Q: The target is the transcription termination/antitermination protein NusG.

Target sequence: MYKSYKKRWYVLQAFSGFEGRIAQSIREHVKLKKMEKLFGEVMVPSEEVIEIKAGQRKKSEYKFFPGYVLIQMIMNESSWHLVRSIPRVLGFIGGTPDRPLPITDQEVNTIINKLKQVGDKPRPKTLFEPGETVRVNDGPFSDFNGIVEEVDYEKNRLKVSVSIFGRSTPVELDFSQVKKN

Starting minibinder sequence: SEEEEYIERQIEEKIREMEEKVEEAKEFRRKNGNSGKGGYPFLGLDAFLAFMSILIRLLRERLEELRRERRRR

Predicted starting complex, target first:
Amino acid sequence: MYKSYKKRWYVLQAFSGFEGRIAQSIREHVKLKKMEKLFGEVMVPSEEVIEIKAGQRKKSEYKFFPGYVLIQMIMNESSWHLVRSIPRVLGFIGGTPDRPLPITDQEVNTIINKLKQVGDKPRPKTLFEPGETVRVNDGPFSDFNGIVEEVDYEKNRLKVSVSIFGRSTPVELDFSQVKKN
Amino acid sequence: SEEEEYIERQIEEKIREMEEKVEEAKEFRRKNGNSGKGGYPFLGLDAFLAFMSILIRLLRERLEELRRERRRR
Repeated sequence: MYKSYKKRWYVLQAFSGFEGRIAQSIREHVKLKKMEKLFGEVMVPSEEVIEIKAGQRKKSEYKFFPGYVLIQMIMNESSWHLVRSIPRVLGFIGGTPDRPLPITDQEVNTIINKLKQVGDKPRPKTLFEPGETVRVNDGPFSDFNGIVEEVDYEKNRLKVSVSIFGRSTPVELDFSQVKKN
Repeated sequence: SEEEEYIERQIEEKIREMEEKVEEAKEFRRKNGNSGKGGYPFLGLDAFLAFMSILIRLLRERLEELRRERRRR
């Protein structure tokens, strides 16, 4: 077993769709086994987005890397076993199963900081996605619903297909002229 | 063994899938730009590309280790 004397970042392979549950389960087991000193952050590399399916809005997660979890830990036999005991964890990526390879310092600087920047960047007050249903709250089409076709975050403008008596009319609107449903 | 060959093929297929996703993302970035155009939904594209590079490297190293083990037998 390769031992690490400081916290390093590792890539964990997991069942796709369970990344968030696994991250939470790791945090819970770390507390339960009183191993907080061996562990740092657990990250699921994803961005939260809003999807519209079958005419309904639902909150979903755009996963940059489905089936993977990033974990900061001191690698030793006990910490390794804790992680491998979590349901639906397939194992660590890289090296051998018994001697996982951590993310290099260069890779850490490149990826972990970029992932944190995604979460820290100023965001539009309201995020819009193509295919999303919105309601117009200003202008001649006020109180009508429409579907977002295109979004321009630089100019804060939308191209919305507004449904009027069963006919779709494309309209260019400002973010302030619509509301998410 | 057949089991070892199956595992190697699974890793090779995963690498191939990841390489295809990388090319799709690069084409998407090329068409939509990463220089401040295209807006917020593309903010994570550089992070995606960087992480896929890490994954491909890690999987290739594991594949080479499995191939070395097989040759020793």

A: All structures and effects described here are a model's predictions, plausible but not verified by measurement.

Q: What do the binder mutations Pro41Ser and Phe51Asp do in the first round?

A: Pro41 makes no lasting target contact, while Phe51, on helix 2, sits among the target's Val11, Phe65, Tyr68, Leu70 and Ile111. The pair is predicted to destabilize the complex and is dropped. No reliable binding pose emerges. Burying a charge in that hydrophobic patch is the likely cost, though Ser41 may contribute.

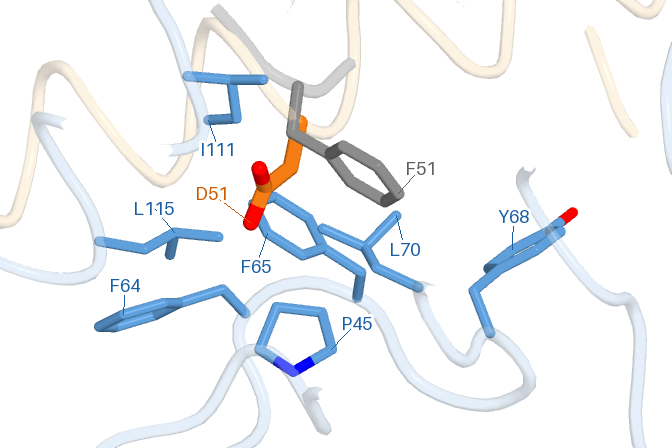
Phe51Asp, overlaid on the earlier pose near target Phe65, Tyr68, Leu70 and Ile111, with the old side chain gray, the new one orange and target residues blue. The close-ups each come from a single predicted structure, whose polar contacts are dashed; a bond that most other predictions lack is treated as absent in the text.

Q: What about Gly38Ile with Leu59Ile?

A: The binder's loop residue Gly38 grazes target Tyr153 and Glu154, and its Leu59 rests on target Ile93. Predicted affinity is about the same, so the starting design stays. Ile38 finds no consistent partner, Ile59 only brushes Ile93, and binder Tyr40 loses target Glu47 and Arg123, apparently at little net cost.

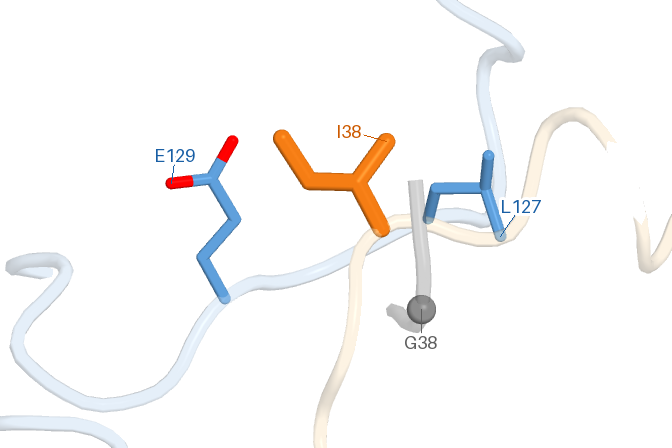
Gly38Ile near target Leu127 and Glu129, with the old binder overlaid on the new pose.

Q: How do Asp46Ser and Arg62Gln fare?

A: Asp46 lightly touches target Lys114, as Arg62 does target Gly95. The calculation favors the pair, making this the best design so far. Ser46 keeps the light contact and Gln62 settles against target Gly94, although binder Tyr40 loses its hydrogen bond to target Glu47. A shorter, neutral glutamine may suit that glycine loop, but neither mutation is tested alone.

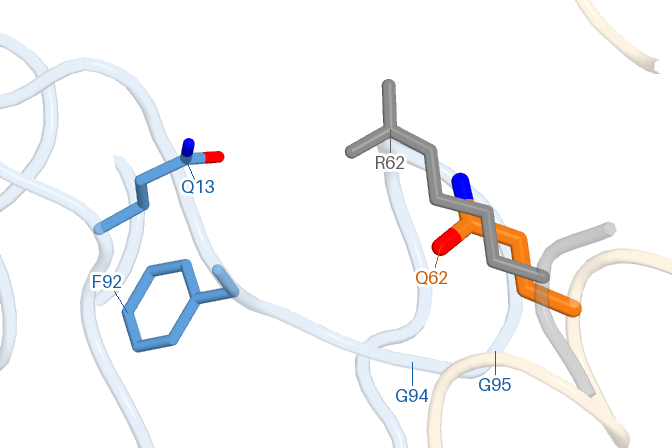
Arg62Gln beside target Gln13, Phe92, Gly94 and Gly95.

Q: And Lys31Arg with Gly44Lys?

A: Lys31, on helix 1, has no regular target partner, and Gly44 skims target Glu47 and Phe64. Predicted affinity is higher, and both are kept. Lys44 forms a salt bridge with Glu47 and lies against target Phe64 and Val118. Binder Tyr40 regains its hydrogen bond, while binder Phe48 loosens from target Phe65. Lysine plausibly drives the gain, offering a charged tip to the acid and a hydrocarbon stem to its nonpolar neighbors, though Arg31 may share in it.

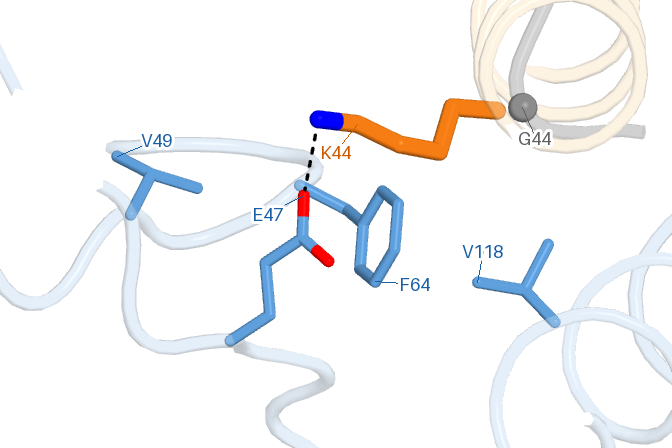
Gly44Lys among target Glu47, Phe64 and Val118, with the old binder overlaid on the new pose.

Q: What happens with Lys37Pro and Phe48Leu?

A: Lys37 now has no stable contact, and Phe48 just reaches target Phe65. This variant is inferior by the score and is set aside. Leu48 packs against Phe65 and Pro37 brushes target Glu129, but the binder shifts, losing packing on target Pro124 and Lys121. Proline may restrict the loop unfavorably.

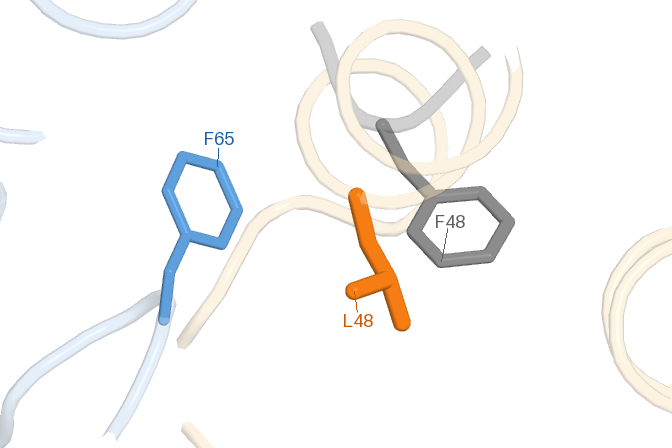
Phe48Leu next to target Phe65.

Q: What does Ala47Leu do alone?

A: Ala47 makes only glancing contact with target Phe65, Ile111, Lys114 and Leu115. The mutation is predicted to stabilize the complex and is carried forward. Leu47 nestles against target Phe64, Phe65, Ile111 and Leu115, probably filling a hydrophobic hollow that alanine leaves partly empty.

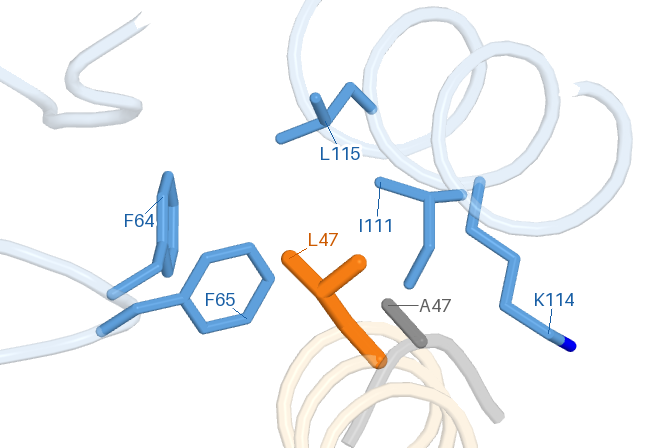
Ala47Leu among target Phe64, Phe65, Ile111, Lys114 and Leu115.

Q: How about Gly38Ala and Leu58Arg?

A: Gly38 grazes target Lys121 and Glu154, while Leu58 lies on target Val11, Ile93 and Leu101. Predicted affinity is lower, so neither stays. Arg58 packs on target Ile93 and Gly94, hydrogen-bonds to the backbone of Pro102 and forms a salt bridge with Glu107. These polar gains may not repay the lost hydrophobic contact with Val11 and Leu101.

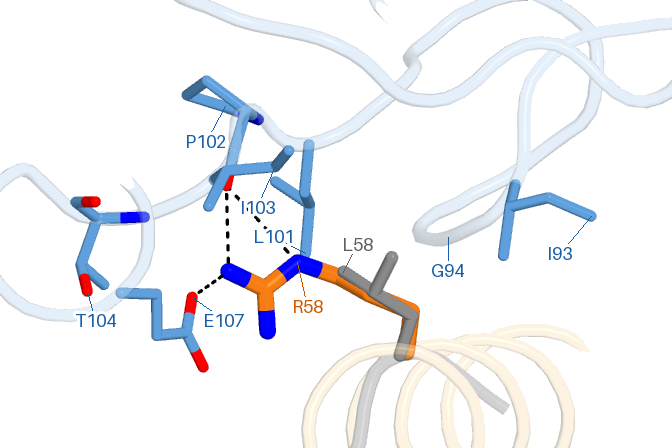
Leu58Arg with target Ile93, Gly94, Leu101, Pro102 and Glu107.

Q: What comes of Ala50Glu with Leu55Asp?

A: Ala50 sits against target Lys114, and Leu55 against target Tyr68. The calculation strongly disfavors the pair, which is discarded. The binder can no longer be placed with confidence. Aspartate probably pays heavily for shedding water beside the aromatic ring, though the glutamate could also be responsible.

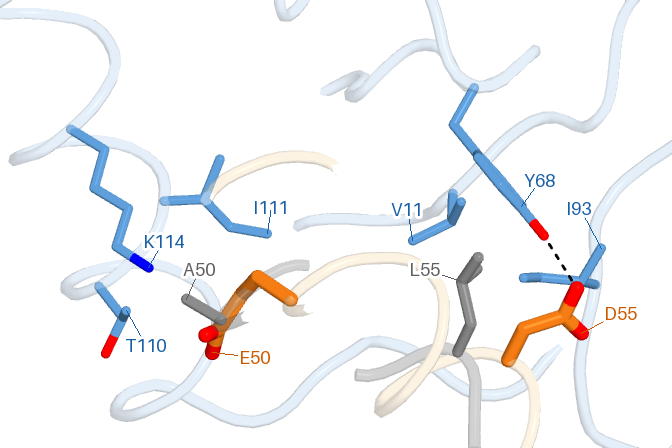
Ala50Glu and Leu55Asp with target Val11, Tyr68, Ile111 and Lys114.

Q: And Leu47Trp?

A: Leu47 occupies the hollow lined by target Phe64, Phe65, Ile111 and Leu115. Predicted affinity is far lower, so leucine remains. Trp47 reaches target Pro45 but loses Phe65, and the binder's Tyr40 and Leu43 lose packing on target Gln117, Lys121 and Arg123. The ring seems too bulky, prying the neighboring interface away.

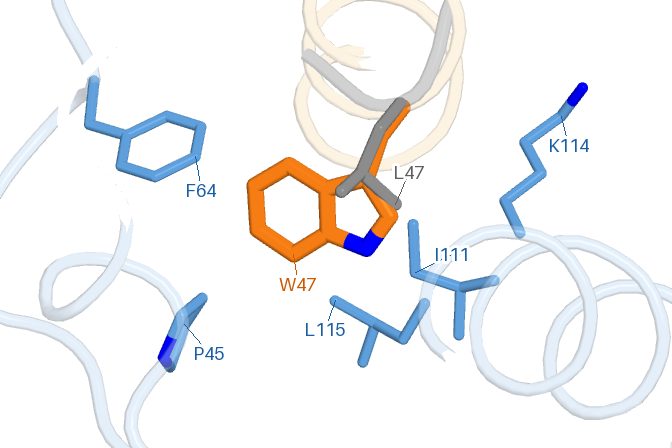
Leu47Trp among target Pro45, Phe64, Ile111 and Leu115, with the old binder overlaid on the new pose.

Q: What do Ala50Arg and Phe51Trp do?

A: Ala50 contacts target Lys114, and Phe51 contacts target Phe65 and Tyr68. The variant is roughly level by the score and is not adopted. In a shifted pose, Arg50 adds target Thr110 and Ile111, and Trp51 adds target Val11 and Leu70. There appears to be room for larger side chains, but no net reward.

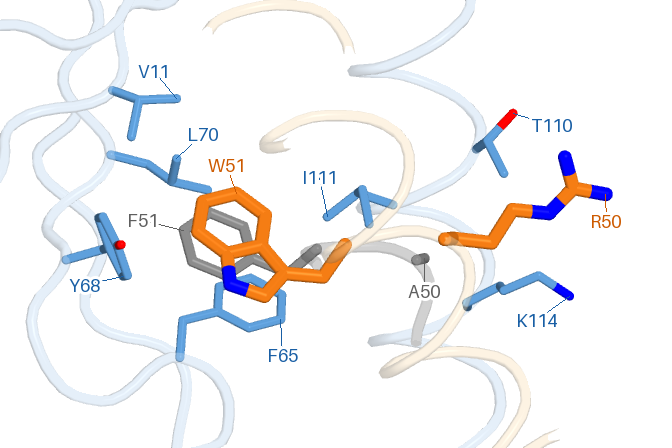
Phe51Trp and Ala50Arg with target Val11, Phe65, Tyr68, Leu70, Thr110 and Lys114.

Q: How does Leu59Phe compare?

A: Leu59 leans on target Ile93. Predicted affinity is essentially unchanged, and the best design so far stands. Phe59 meets the same residue, suggesting that the ring finds little extra surface to cover.

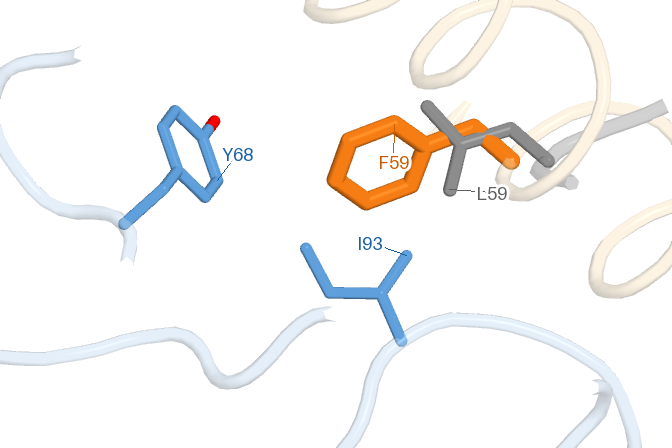
Leu59Phe beside target Tyr68 and Ile93.

Q: What about Arg31Tyr with Ile54Leu?

A: Arg31 has no persistent contact, while Ile54 fits against target Ile103, Glu107 and Ile111. The pair is predicted to destabilize the complex and is left behind. Tyr31 reaches target Phe165 and Leu54 adds target Val11, but the binder moves, separating its Leu43 from target Lys121 and its Ala50 from target Lys114. Either mutation might buy new contacts at the expense of the overall fit.

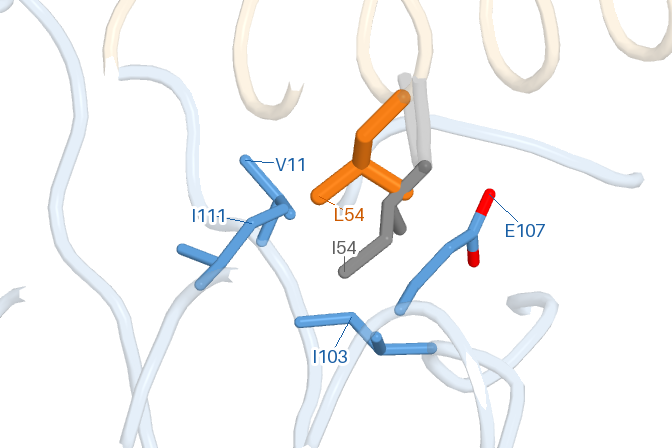
Ile54Leu among target Val11, Ile103, Glu107 and Ile111.

Q: And Lys44Leu with Leu55Ile?

A: Lys44 pairs with target Glu47 and lies along target Phe64, while Leu55 touches target Tyr68. The result is inferior by the score, so both are dropped. Leu44 packs on target Val118, and Ile55 on target Val11, Phe65 and Tyr68. Losing the salt bridge is a likely cause, although beta-branched isoleucine may also suit the helix less well.

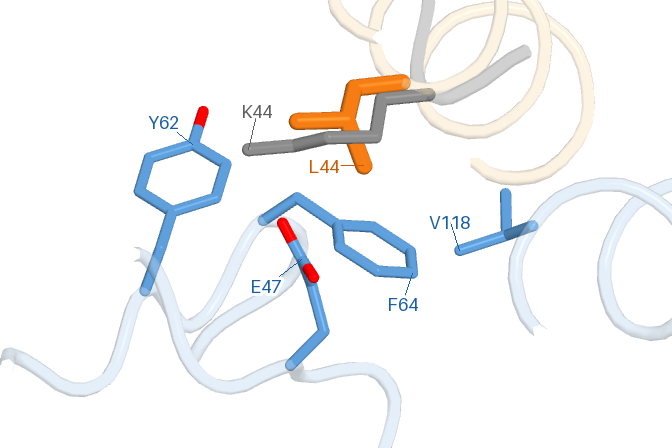
Lys44Leu with target Glu47, Tyr62, Phe64 and Val118.

Q: What follows from Leu47Ala and Ala50Val?

A: Leu47 contacts target Phe64, Phe65, Ile111 and Leu115, and Ala50 meets target Lys114. The calculation disfavors the pair, and neither is retained. Val50 adds target Thr110 and Ile111, but Ala47 scarcely reaches the walls of the hollow. Bulk nearby apparently cannot replace leucine inside it.

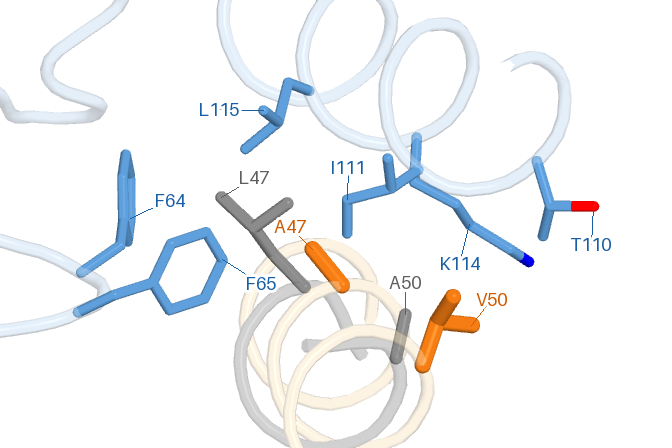
Leu47Ala and Ala50Val with target Phe64, Phe65, Thr110, Ile111, Lys114 and Leu115.

Q: How do Gly39Pro and Ala50Gly fare?

A: Gly39 skims target Glu154, and Ala50 rests on target Lys114. Predicted affinity is lower, leaving the best design so far in place. The pose changes, Pro39 and Gly50 only brush target Glu129 and Ile111 respectively, and packing on target Gln117, Lys121 and Arg123 is lost. A stiffer loop or a glycine-weakened helix could be responsible.

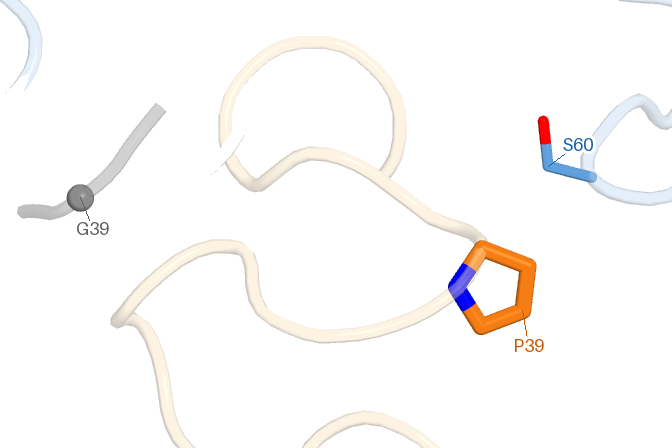
Gly39Pro near target Ser60, with the old binder overlaid on the new pose.

Q: What about Gly38Asp with Glu61Asn?

A: Gly38 lightly touches target Lys121 and Glu154, and Glu61 lies against target Leu101. This variant is superior by the score and becomes the best design so far. Asp38 only grazes Lys121, while Asn61 keeps Leu101 and hydrogen-bonds to the backbone of target Gly95. The pose adjusts, with binder Gln62 bonding to the backbone of target Gly94 and binder Leu58 packing there too. A closer fit to this loop may explain the gain, though the two mutations are not separated.

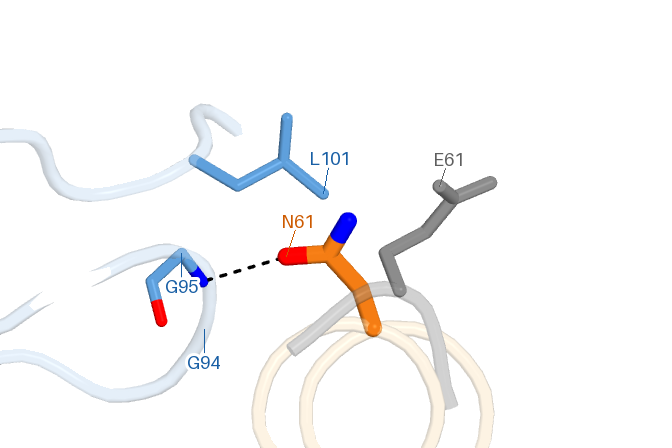
Glu61Asn beside target Gly94, Gly95 and Leu101.

Q: And Ser35Ile with Pro41Ile?

A: Neither original residue holds a steady target contact. The calculation is about indifferent, so the pair is not kept. Ile35 finds no partner, and Ile41 just reaches target Tyr153. As the pose shifts, binder Lys14 gains a hydrogen bond to target Tyr68 and binder Phe51 loses target Ile111, changes that may offset each other.

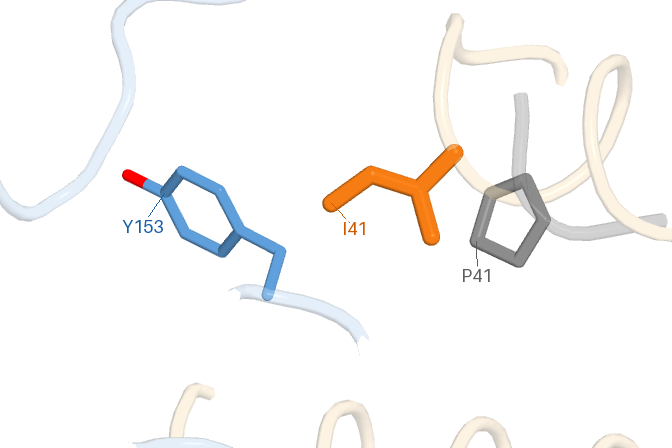
Pro41Ile near target Tyr153.

Q: Which design is best overall?

A: It carries Lys31Arg, Gly38Asp, Gly44Lys, Asp46Ser, Ala47Leu, Glu61Asn and Arg62Gln. Its predicted affinity is far higher than the starting design's, and its interface is modelled with confidence.

Final sequence: SEEEEYIERQIEEKIREMEEKVEEAKEFRRRNGNSGKDGYPFLKLSLFLAFMSILIRLLRNQLEELRRERRRR

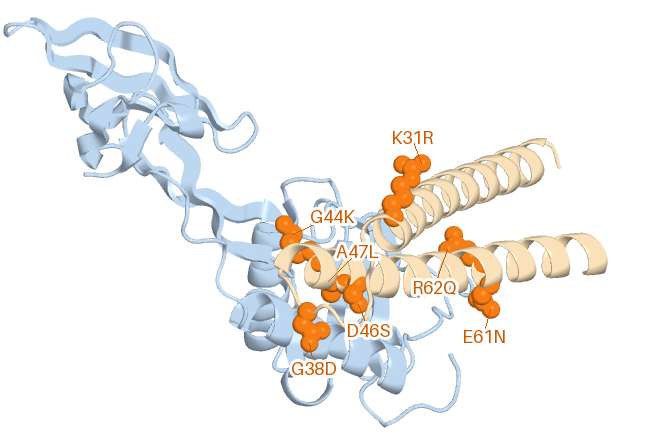
The final complex, with the target pale blue, the binder pale orange and side chains that differ from the start as orange spheres.

Q: What does this target want from a binder?

A: The predictions favor one helix with a hydrophobic middle and polar contacts at each end. The clearest preference is for leucine at binder position 47, against target Phe64, Phe65, Ile111 and Leu115, where alanine seems too small and tryptophan too large. An aromatic residue at 51 and the binder's Ile54, Leu55 and Leu58 extend that nonpolar face, while position 59 tolerates several hydrophobic side chains.

At one end, binder Tyr40 and Lys44 engage target Glu47, and binder Leu43 covers target Gln117, Val118 and Lys121. At the other, binder Arg57 pairs with target Glu107, and neutral amides at 61 and 62 bond to the backbone of the target's glycine loop.

The predictions disfavor variants with charge at binder positions 51, 55 or 58, proline at 37 or 39, or leucine replacing Lys44, although all of that evidence comes from paired mutations. They also give little reward to added contacts that disturb the existing fit.